Side-chain requirements of a minibinder against the RGS domain of RGS7

A phenylalanine set in a loop between helices is the most distinctive residue of the site examined here, on the RGS domain of rat Regulator of G-protein signaling 7 (RGS7). The binder is a helical miniprotein of 69 residues. All structures and binding outcomes below are computed predictions, and none has been measured.

Target sequence: GMDEALKDPVGREQFLKFLESEFSSENLRFWLAVEDLKKRPIREVPSRVQEIWQEFLAPGAPSAINLDSKSYDKTTQNVKEPGRYTFEDAQEHIYKLMKSDSYPRFIRSSAYQELL

Starting binder sequence: EPASFRRYPRVRRLYRIAIRTLRRYRASGDEVFHSYYGRLLQRVLAAAREELRDDPEALRELEEAVAAA

Computed backbone of the complex, before any changes:
């Protein structure tokens, strides 16, 4: 499934290329950035949280993702006390978006079939 | 699809994405999906319109096709 594709570096790259072709790569880029945040040394977490916020969520973000207002407000509060899991709720919503929309189309693509 | 899309294969691809996105937008009940499809639709249409900026007839045909969808 999608979890397995995201664990494989080749699968991730192919899914990213597919999302770029559909103008929605911000979703996977955000998801991966949050995974990276969870692995960073704790001293780097506050700055990385700020980078993710500015790229994907701040007003005018260049790679804005879509969240409901409740999740957006929660994330805005979490950024004030940054941690590895600042974006966990947002990440789950974006995962669900990809799983129900882009991923089914990706697995029918020729790029995916070549990975099998 | 308008005949002008033969001159603009990228616009044809963008149009197909736009129509699929519009159908999902209309069908979506979830706030996040509805907002996502609305934003995606506008990005894709903006790209198509930009490519056609110097071909007013093709642009008109695009707008008519989208309106009819």
């Amino acid at each position: 499934g999608m979890d397995e594709a995201l664990k494989d570096p080749v699968g991730r790259e192919q899914f990213l290329k597919f999302l770029e072709s559909e103008f929605s790569s911000e979703n996977l880029r955000f998801w991966l950035a949050v995974e990276d945040l969870k692995k960073r040394p704790i001293r780097e977490v506050p700055s990385r949280v700020q980078e993710i916020w500015q790229e994907f969520l701040a007003p005018g973000a260049p790679s804005a993702i879509n969240l409901d207002s409740k999740s957006y407000d929660k994330t805005t509060q979490n950024v004030k006390e940054p941690g590895r899991y600042t974006f966990e709720d947002a990440q789950e919503h974006i995962y669900k978006l990809m799983k129900s929309d882009s991923y089914p189309r990706f697995i029918r693509s020729s790029a995916y079939q070549e990975l099998l | 699809e308008p005949a002008s899309f033969r001159r603009y294969p990228r616009v044809r691809r963008l149009y197909r994405i736009a129509i699929r996105t519009l159908r999902r937008y209309r069908a979506s009940g979830d706030e996040v999906f509805h907002s996502y499809y609305g934003r995606l639709l506008q990005r894709v249409l903006a790209a198509a319109r930009e490519e056609l900026r110097d071909d007013p007839e093709a642009l008109r045909e695009l707008e008519e096709a989208v309106a009819a969808a």

In the starting model, the binder's second and third helices surround that phenylalanine, Phe23, with Leu14, Leu40, Val44 and Ala47. The same helices reach the target's Ala64 to Asp68 loop and a helical surface bearing Leu97, Ser100 and Asp101. Each variant is made from, and compared with, the best design so far, called the reference.

1. Glu31Leu replaces a glutamate in the binder's third helix that lies against target Asp68, despite their like charges, and hydrogen-bonds to the backbone of target Ser69. Introducing it leaves the predicted affinity about the same. Leu31 makes no lasting contact, so relief of the repulsion may offset the lost interactions. The starting design remains the reference.

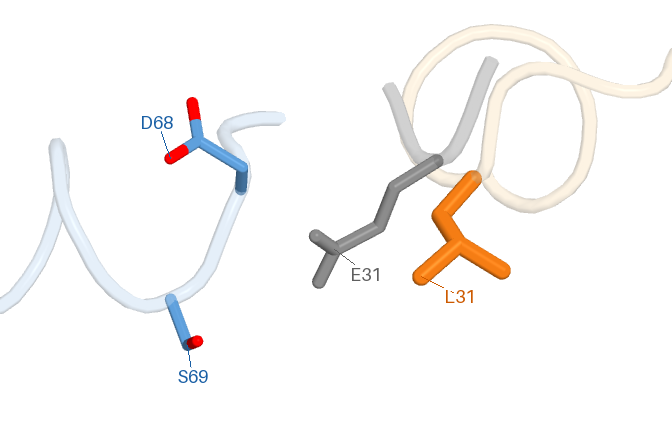
Glu31Leu beside target Asp68 and Ser69, with the old side chain in gray, the new one in orange and target residues in blue. Only one of the repeated predictions is pictured each time, with dashes for its possible hydrogen bonds; a bond that most other predictions lack is treated as absent in the text.

2. Arg24Trp, in the second helix, removes an arginine that forms a salt bridge with target Asp101 and sits near target Arg105. For this variant the predicted affinity declines, and the mutation is dropped. The binder cannot be placed reliably, but the lost charge pair is a plausible cause, as is the bulk of the indole.

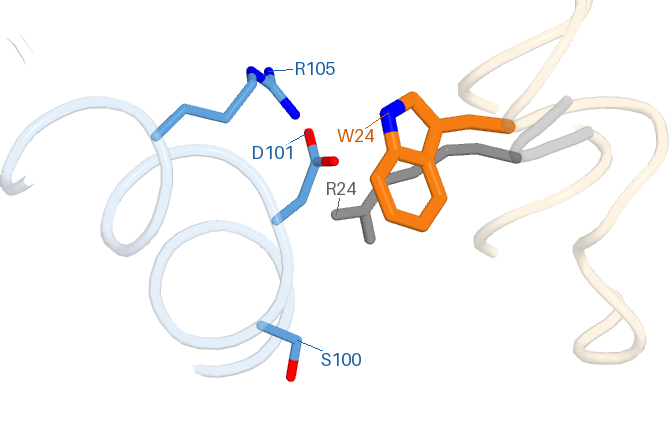
Arg24Trp with target Ser100, Asp101 and Arg105.

3. Arg10Leu+Arg39Gln exchanges two arginines. Arg10, in the second helix, only grazes target Phe23, while Arg39, in the third, hydrogen-bonds to the backbone of target Ala64 and rests against Asn66. Relative to the reference, the pair makes a better predicted binder, and both mutations are carried forward. Leu10 has no persistent contact, whereas Gln39 keeps the Ala64 bond and adds one to Asn66. Binder Glu31 also gains a hydrogen bond to Ser69. A neutral amide may suit this polar loop, although neither mutation can be credited separately.

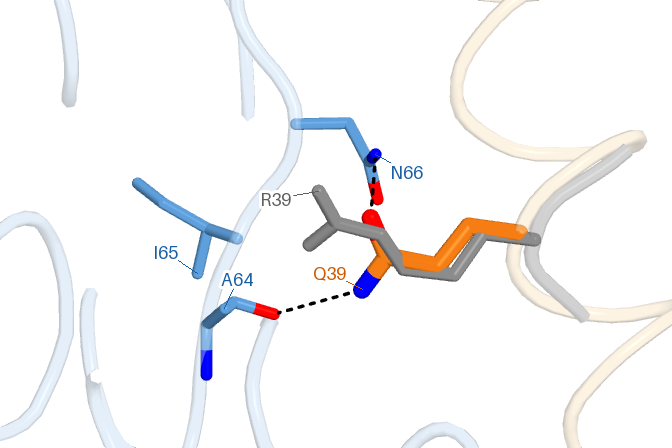
Arg39Gln with target Ala64, Ile65 and Asn66.

4. Tyr36Asn shortens a third-helix residue whose ring touches target Ser24, Asn66 and Leu97. The variant is predicted to associate far less readily than the reference and is discarded. No dependable bound arrangement emerges. The tyrosine bridges three separate stretches of the target chain, and asparagine is probably too small and polar to do the same.

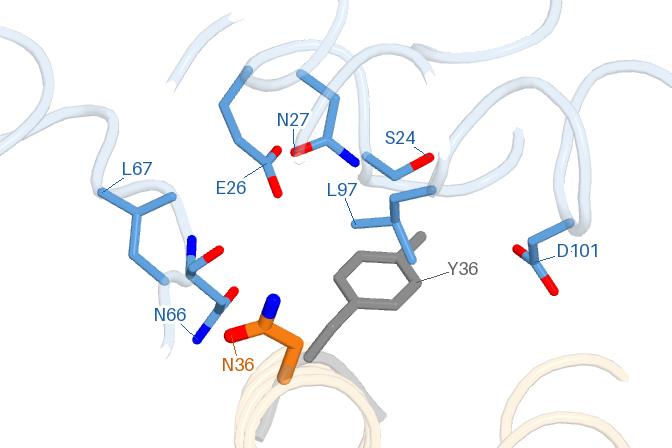
Tyr36Asn laid onto the earlier design's pose, among target residues including Ser24, Asn66 and Leu97.

5. Arg13His alters a second-helix arginine that hydrogen-bonds to both the backbone and the side chain of target Ser21. Introducing it increases the predicted affinity, and this variant becomes the reference. His13 keeps only the backbone bond, while binder Ile17, one turn along, now meets target Glu22. The more compact side chain may let the helix settle against the target, which could outweigh the loss of a hydrogen bond.

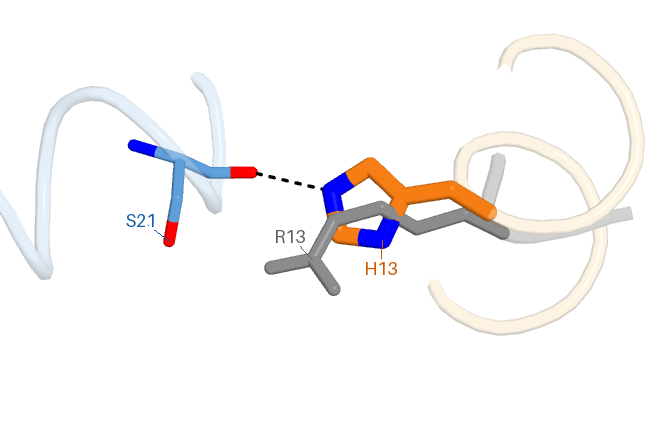
Arg13His with target Ser21.

6. Phe33Tyr adds a hydroxyl to a third-helix ring that rests on target Leu97 and Ser100. The computed affinity declines, so phenylalanine stays. Tyr33 retains the Leu97 contact and hydrogen-bonds to Ser100. Elsewhere, binder Val32 gains packing against target Asn66 as binder Ser35 loses it, and binder Ala47 touches Phe23. The new bond may not repay the cost of taking the hydroxyl out of water and shifting its neighbors.

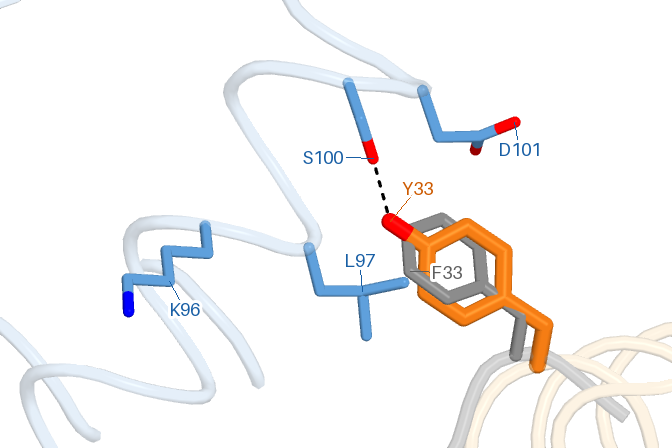
Phe33Tyr with target Lys96, Leu97, Ser100 and Asp101.

7. Tyr36Asn+Ala46Pro removes the ring that contacts target Ser24, Asn66 and Leu97, and also changes a third-helix alanine that has no stable target contact. Relative to the reference, the result is a far poorer predicted binder, and neither mutation is kept. Its position on the target is uncertain. Proline may disrupt the helix, but Tyr36Asn alone is damaging enough in variant 4 to account for the outcome.

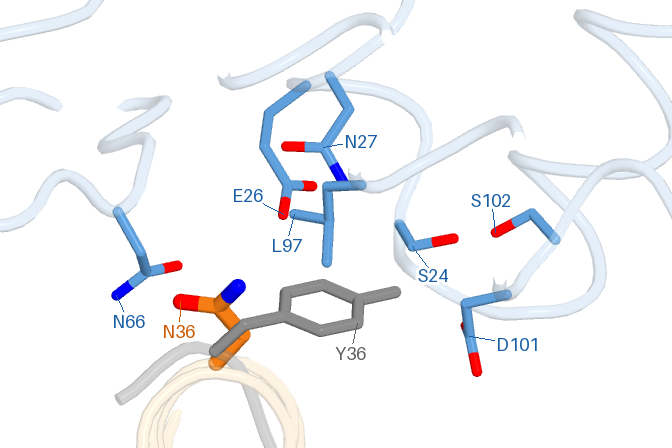
Tyr36Asn laid onto the earlier design's pose, with target residues including Ser24, Asn66, Leu97 and Ser102.

8. Phe33Tyr+Ser35Arg changes two third-helix residues: the phenylalanine lying on target Leu97 and Ser100, and a serine that touches and hydrogen-bonds to target Asn66. The variant is expected to associate far less readily than the reference and is set aside. It yields no trustworthy complex. Because the loss exceeds that of Phe33Tyr alone, Arg35 probably adds a penalty, perhaps through its length or charge.

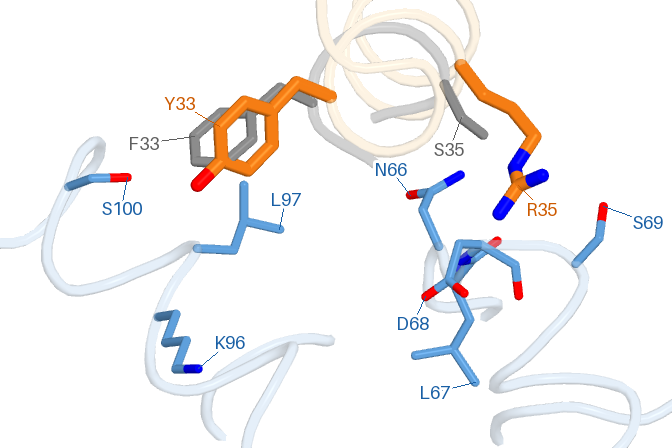
Phe33Tyr+Ser35Arg laid onto the earlier design's pose, with target Asn66 to Ser69, Lys96, Leu97 and Ser100.

9. Glu31Arg reverses the charge of the residue that lies against target Asp68 and now hydrogen-bonds to both the backbone and the side chain of Ser69. Introducing it greatly decreases the predicted affinity, and glutamate is retained. Arg31 forms no salt bridge with Asp68, nor any other lasting contact. Binder Ser35 also loses its hold on Asn66, and binder Tyr36 its contact with Ser24. Since leucine is tolerated here without contacts of its own, this wider disturbance is the likelier cause.

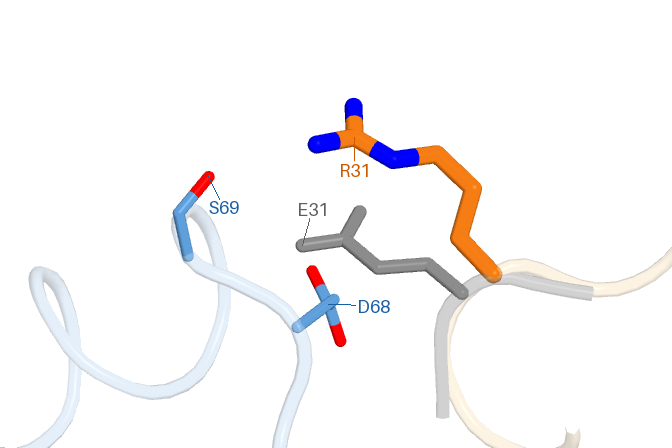
Glu31Arg with target Asp68 and Ser69.

10. Ile17Asn+Ser35His replaces the second-helix isoleucine that leans on target Glu22, together with the serine bonded to target Asn66. For this variant the predicted affinity falls steeply, and the reference stands. The bound geometry is unresolved. Lost nonpolar contact at position 17 or a poorly fitting imidazole at position 35 could be responsible, and their effects cannot be separated.

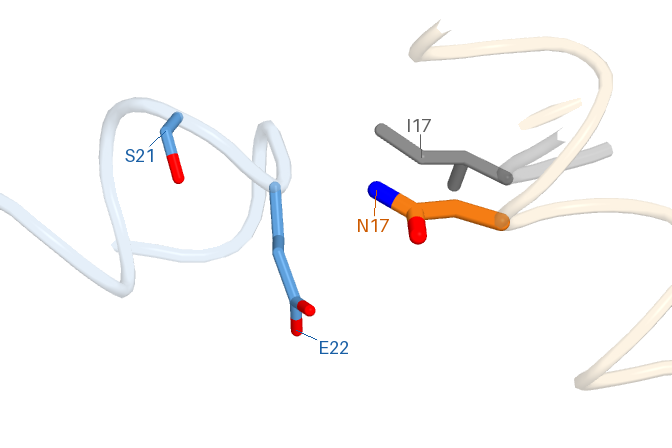
Ile17Asn laid onto the earlier design's pose, with target Ser21 and Glu22.

11. Arg20Lys keeps the positive charge of a second-helix residue that forms a salt bridge with target Glu22 and lies against the like-charged target Arg105. Relative to the reference, it makes a far poorer binder in the prediction and is not adopted. Lys20 holds neither partner. Binder Arg24 loses its salt bridge to Asp101 and meets Arg105 instead, while binder Glu31 loses contact with Asp68 and the Ser69 backbone. The reach and flat guanidinium group of arginine therefore seem to matter beyond charge alone.

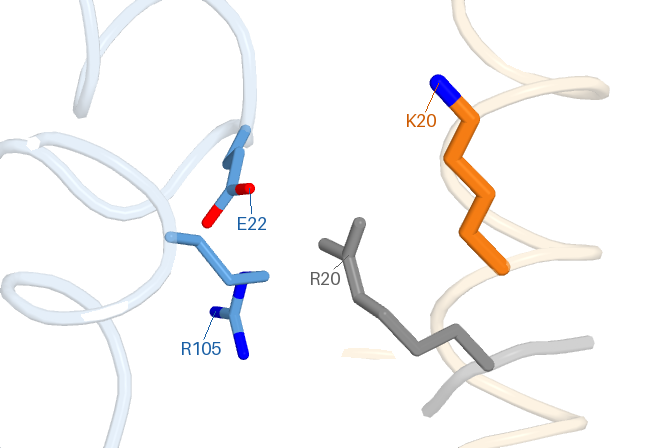
Arg20Lys with target Glu22 and Arg105.

12. Tyr37Thr removes a third-helix tyrosine that both presses against target Asp101 and hydrogen-bonds to it. The variant is modelled to associate far less readily than the reference, so tyrosine stays. No reliable placement is found. Threonine also carries a hydroxyl, but probably holds it too close to the backbone to reach the aspartate.

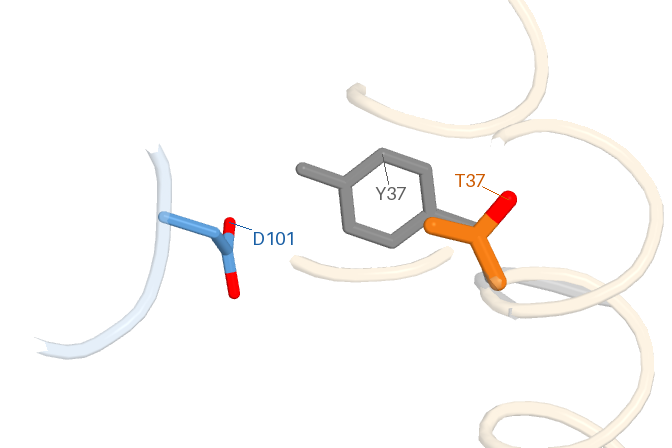
Tyr37Thr laid onto the earlier design's pose, with target Asp101.

13. Glu31Arg+Ser35Lys puts positive charges in place of the glutamate contacting target Asp68 and Ser69 and the serine contacting target Asn66. Introducing the pair sharply decreases the computed affinity, and both mutations are dropped. The complex is too uncertain for contacts to be assigned. Glu31Arg alone gives a large loss, so little can be concluded about Lys35.

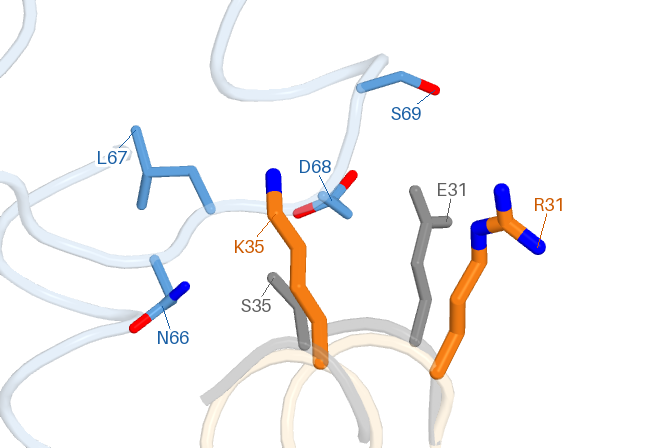
Glu31Arg+Ser35Lys laid onto the earlier design's pose, with target Asn66, Leu67, Asp68 and Ser69.

14. Phe33Gln substitutes a flexible amide for the ring resting on target Leu97 and Ser100. The predicted affinity declines, and the reference is unchanged. Gln33 only brushes those two residues. Taken with Phe33Tyr, this suggests that the patch prefers a wholly nonpolar ring to a side chain offering hydrogen bonds.

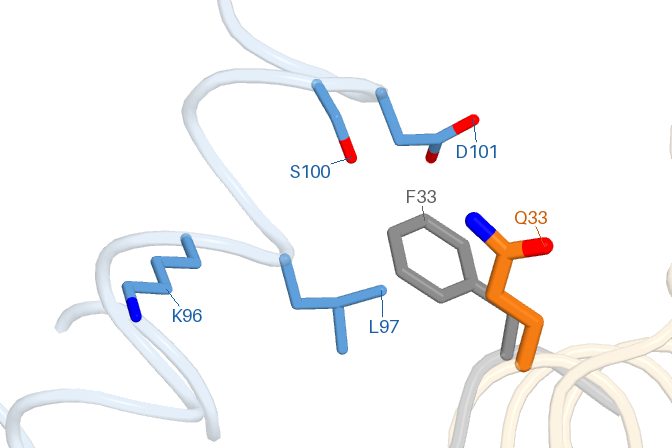
Phe33Gln with target Lys96, Leu97, Ser100 and Asp101.

15. Ser35Leu places an aliphatic side chain where serine touches and hydrogen-bonds to target Asn66. Relative to the reference, it makes a far better predicted binder and is carried forward. Leu35 gives up the hydrogen bond but stays against Asn66. Binder Val32 now reaches target His93, and binder Tyr36 gains a hydrogen bond to target Ser24. Leucine offers more nonpolar surface and favors helix more than serine does, and either property may seat this segment better. Size alone is thus unlikely to explain the earlier variants at this position.

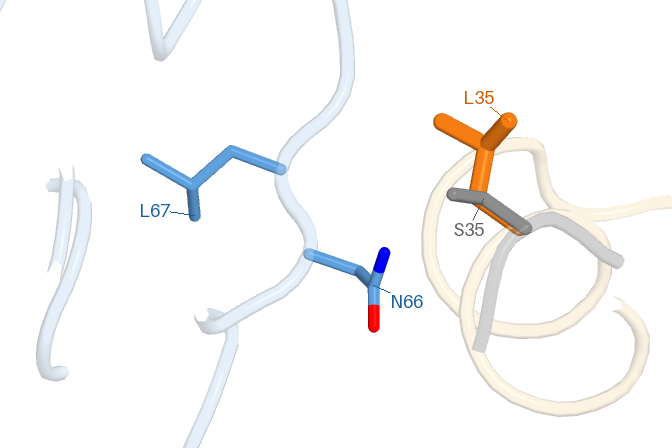
Ser35Leu with target Asn66 and Leu67.

16. Tyr36Glu exchanges the tyrosine that contacts target Ser24, Asn66 and Leu97, and now hydrogen-bonds to Ser24, for an acidic residue. The variant is predicted to associate far less readily than the reference and is rejected. As with asparagine, no credible bound structure results, which points to loss of the ring as the common cause. A negative charge near target Glu26 and Asp101 may add to the cost.

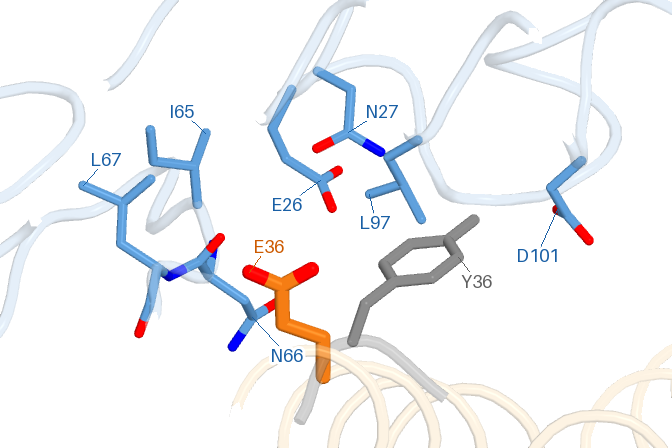
Tyr36Glu laid onto the earlier design's pose, among target residues including Glu26, Asn66, Leu97 and Asp101.

The best design overall is variant 15, which carries Arg10Leu+Arg13His+Ser35Leu+Arg39Gln. It is predicted to bind far better than the starting design, and its interface is modelled with confidence.

Final binder sequence: EPASFRRYPLVRHLYRIAIRTLRRYRASGDEVFHLYYGQLLQRVLAAAREELRDDPEALRELEEAVAAA

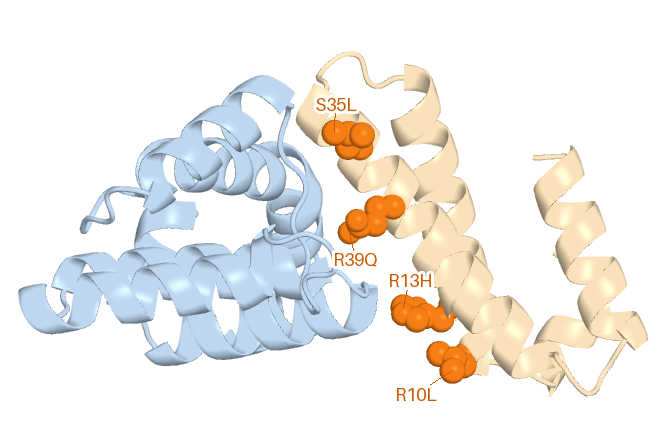
The whole final complex, with the target in pale blue, the binder in pale orange and the side chains that differ from the start as orange spheres.

The predictions favor a binder with an aromatic center on its third helix: Tyr36 spanning target Ser24, Asn66 and Leu97, Tyr37 reaching target Asp101, and Phe33 covering target Leu97 and Ser100. On the second helix they favor arginines at positions 20 and 24, paired with target Glu22 and Asp101, and histidine over arginine at position 13, beside target Ser21. Along the target's Ala64 to Asp68 loop they prefer leucine at position 35 and accept glutamine at position 39, the latter assessed only together with Leu10. Binder Leu14, Leu40 and Val44 give target Phe23 a nonpolar surround, while binder Arg43 bonds to its backbone and pairs with target Glu26, although no variant tests these positions.

The predictions disfavor smaller polar replacements for the aromatic residues, a hydroxyl on the ring at position 33, lysine at position 20, tryptophan at position 24 and arginine at position 31. At this site they appear to reward side-chain shape and close packing more consistently than an added hydrogen bond or a nominally complementary charge.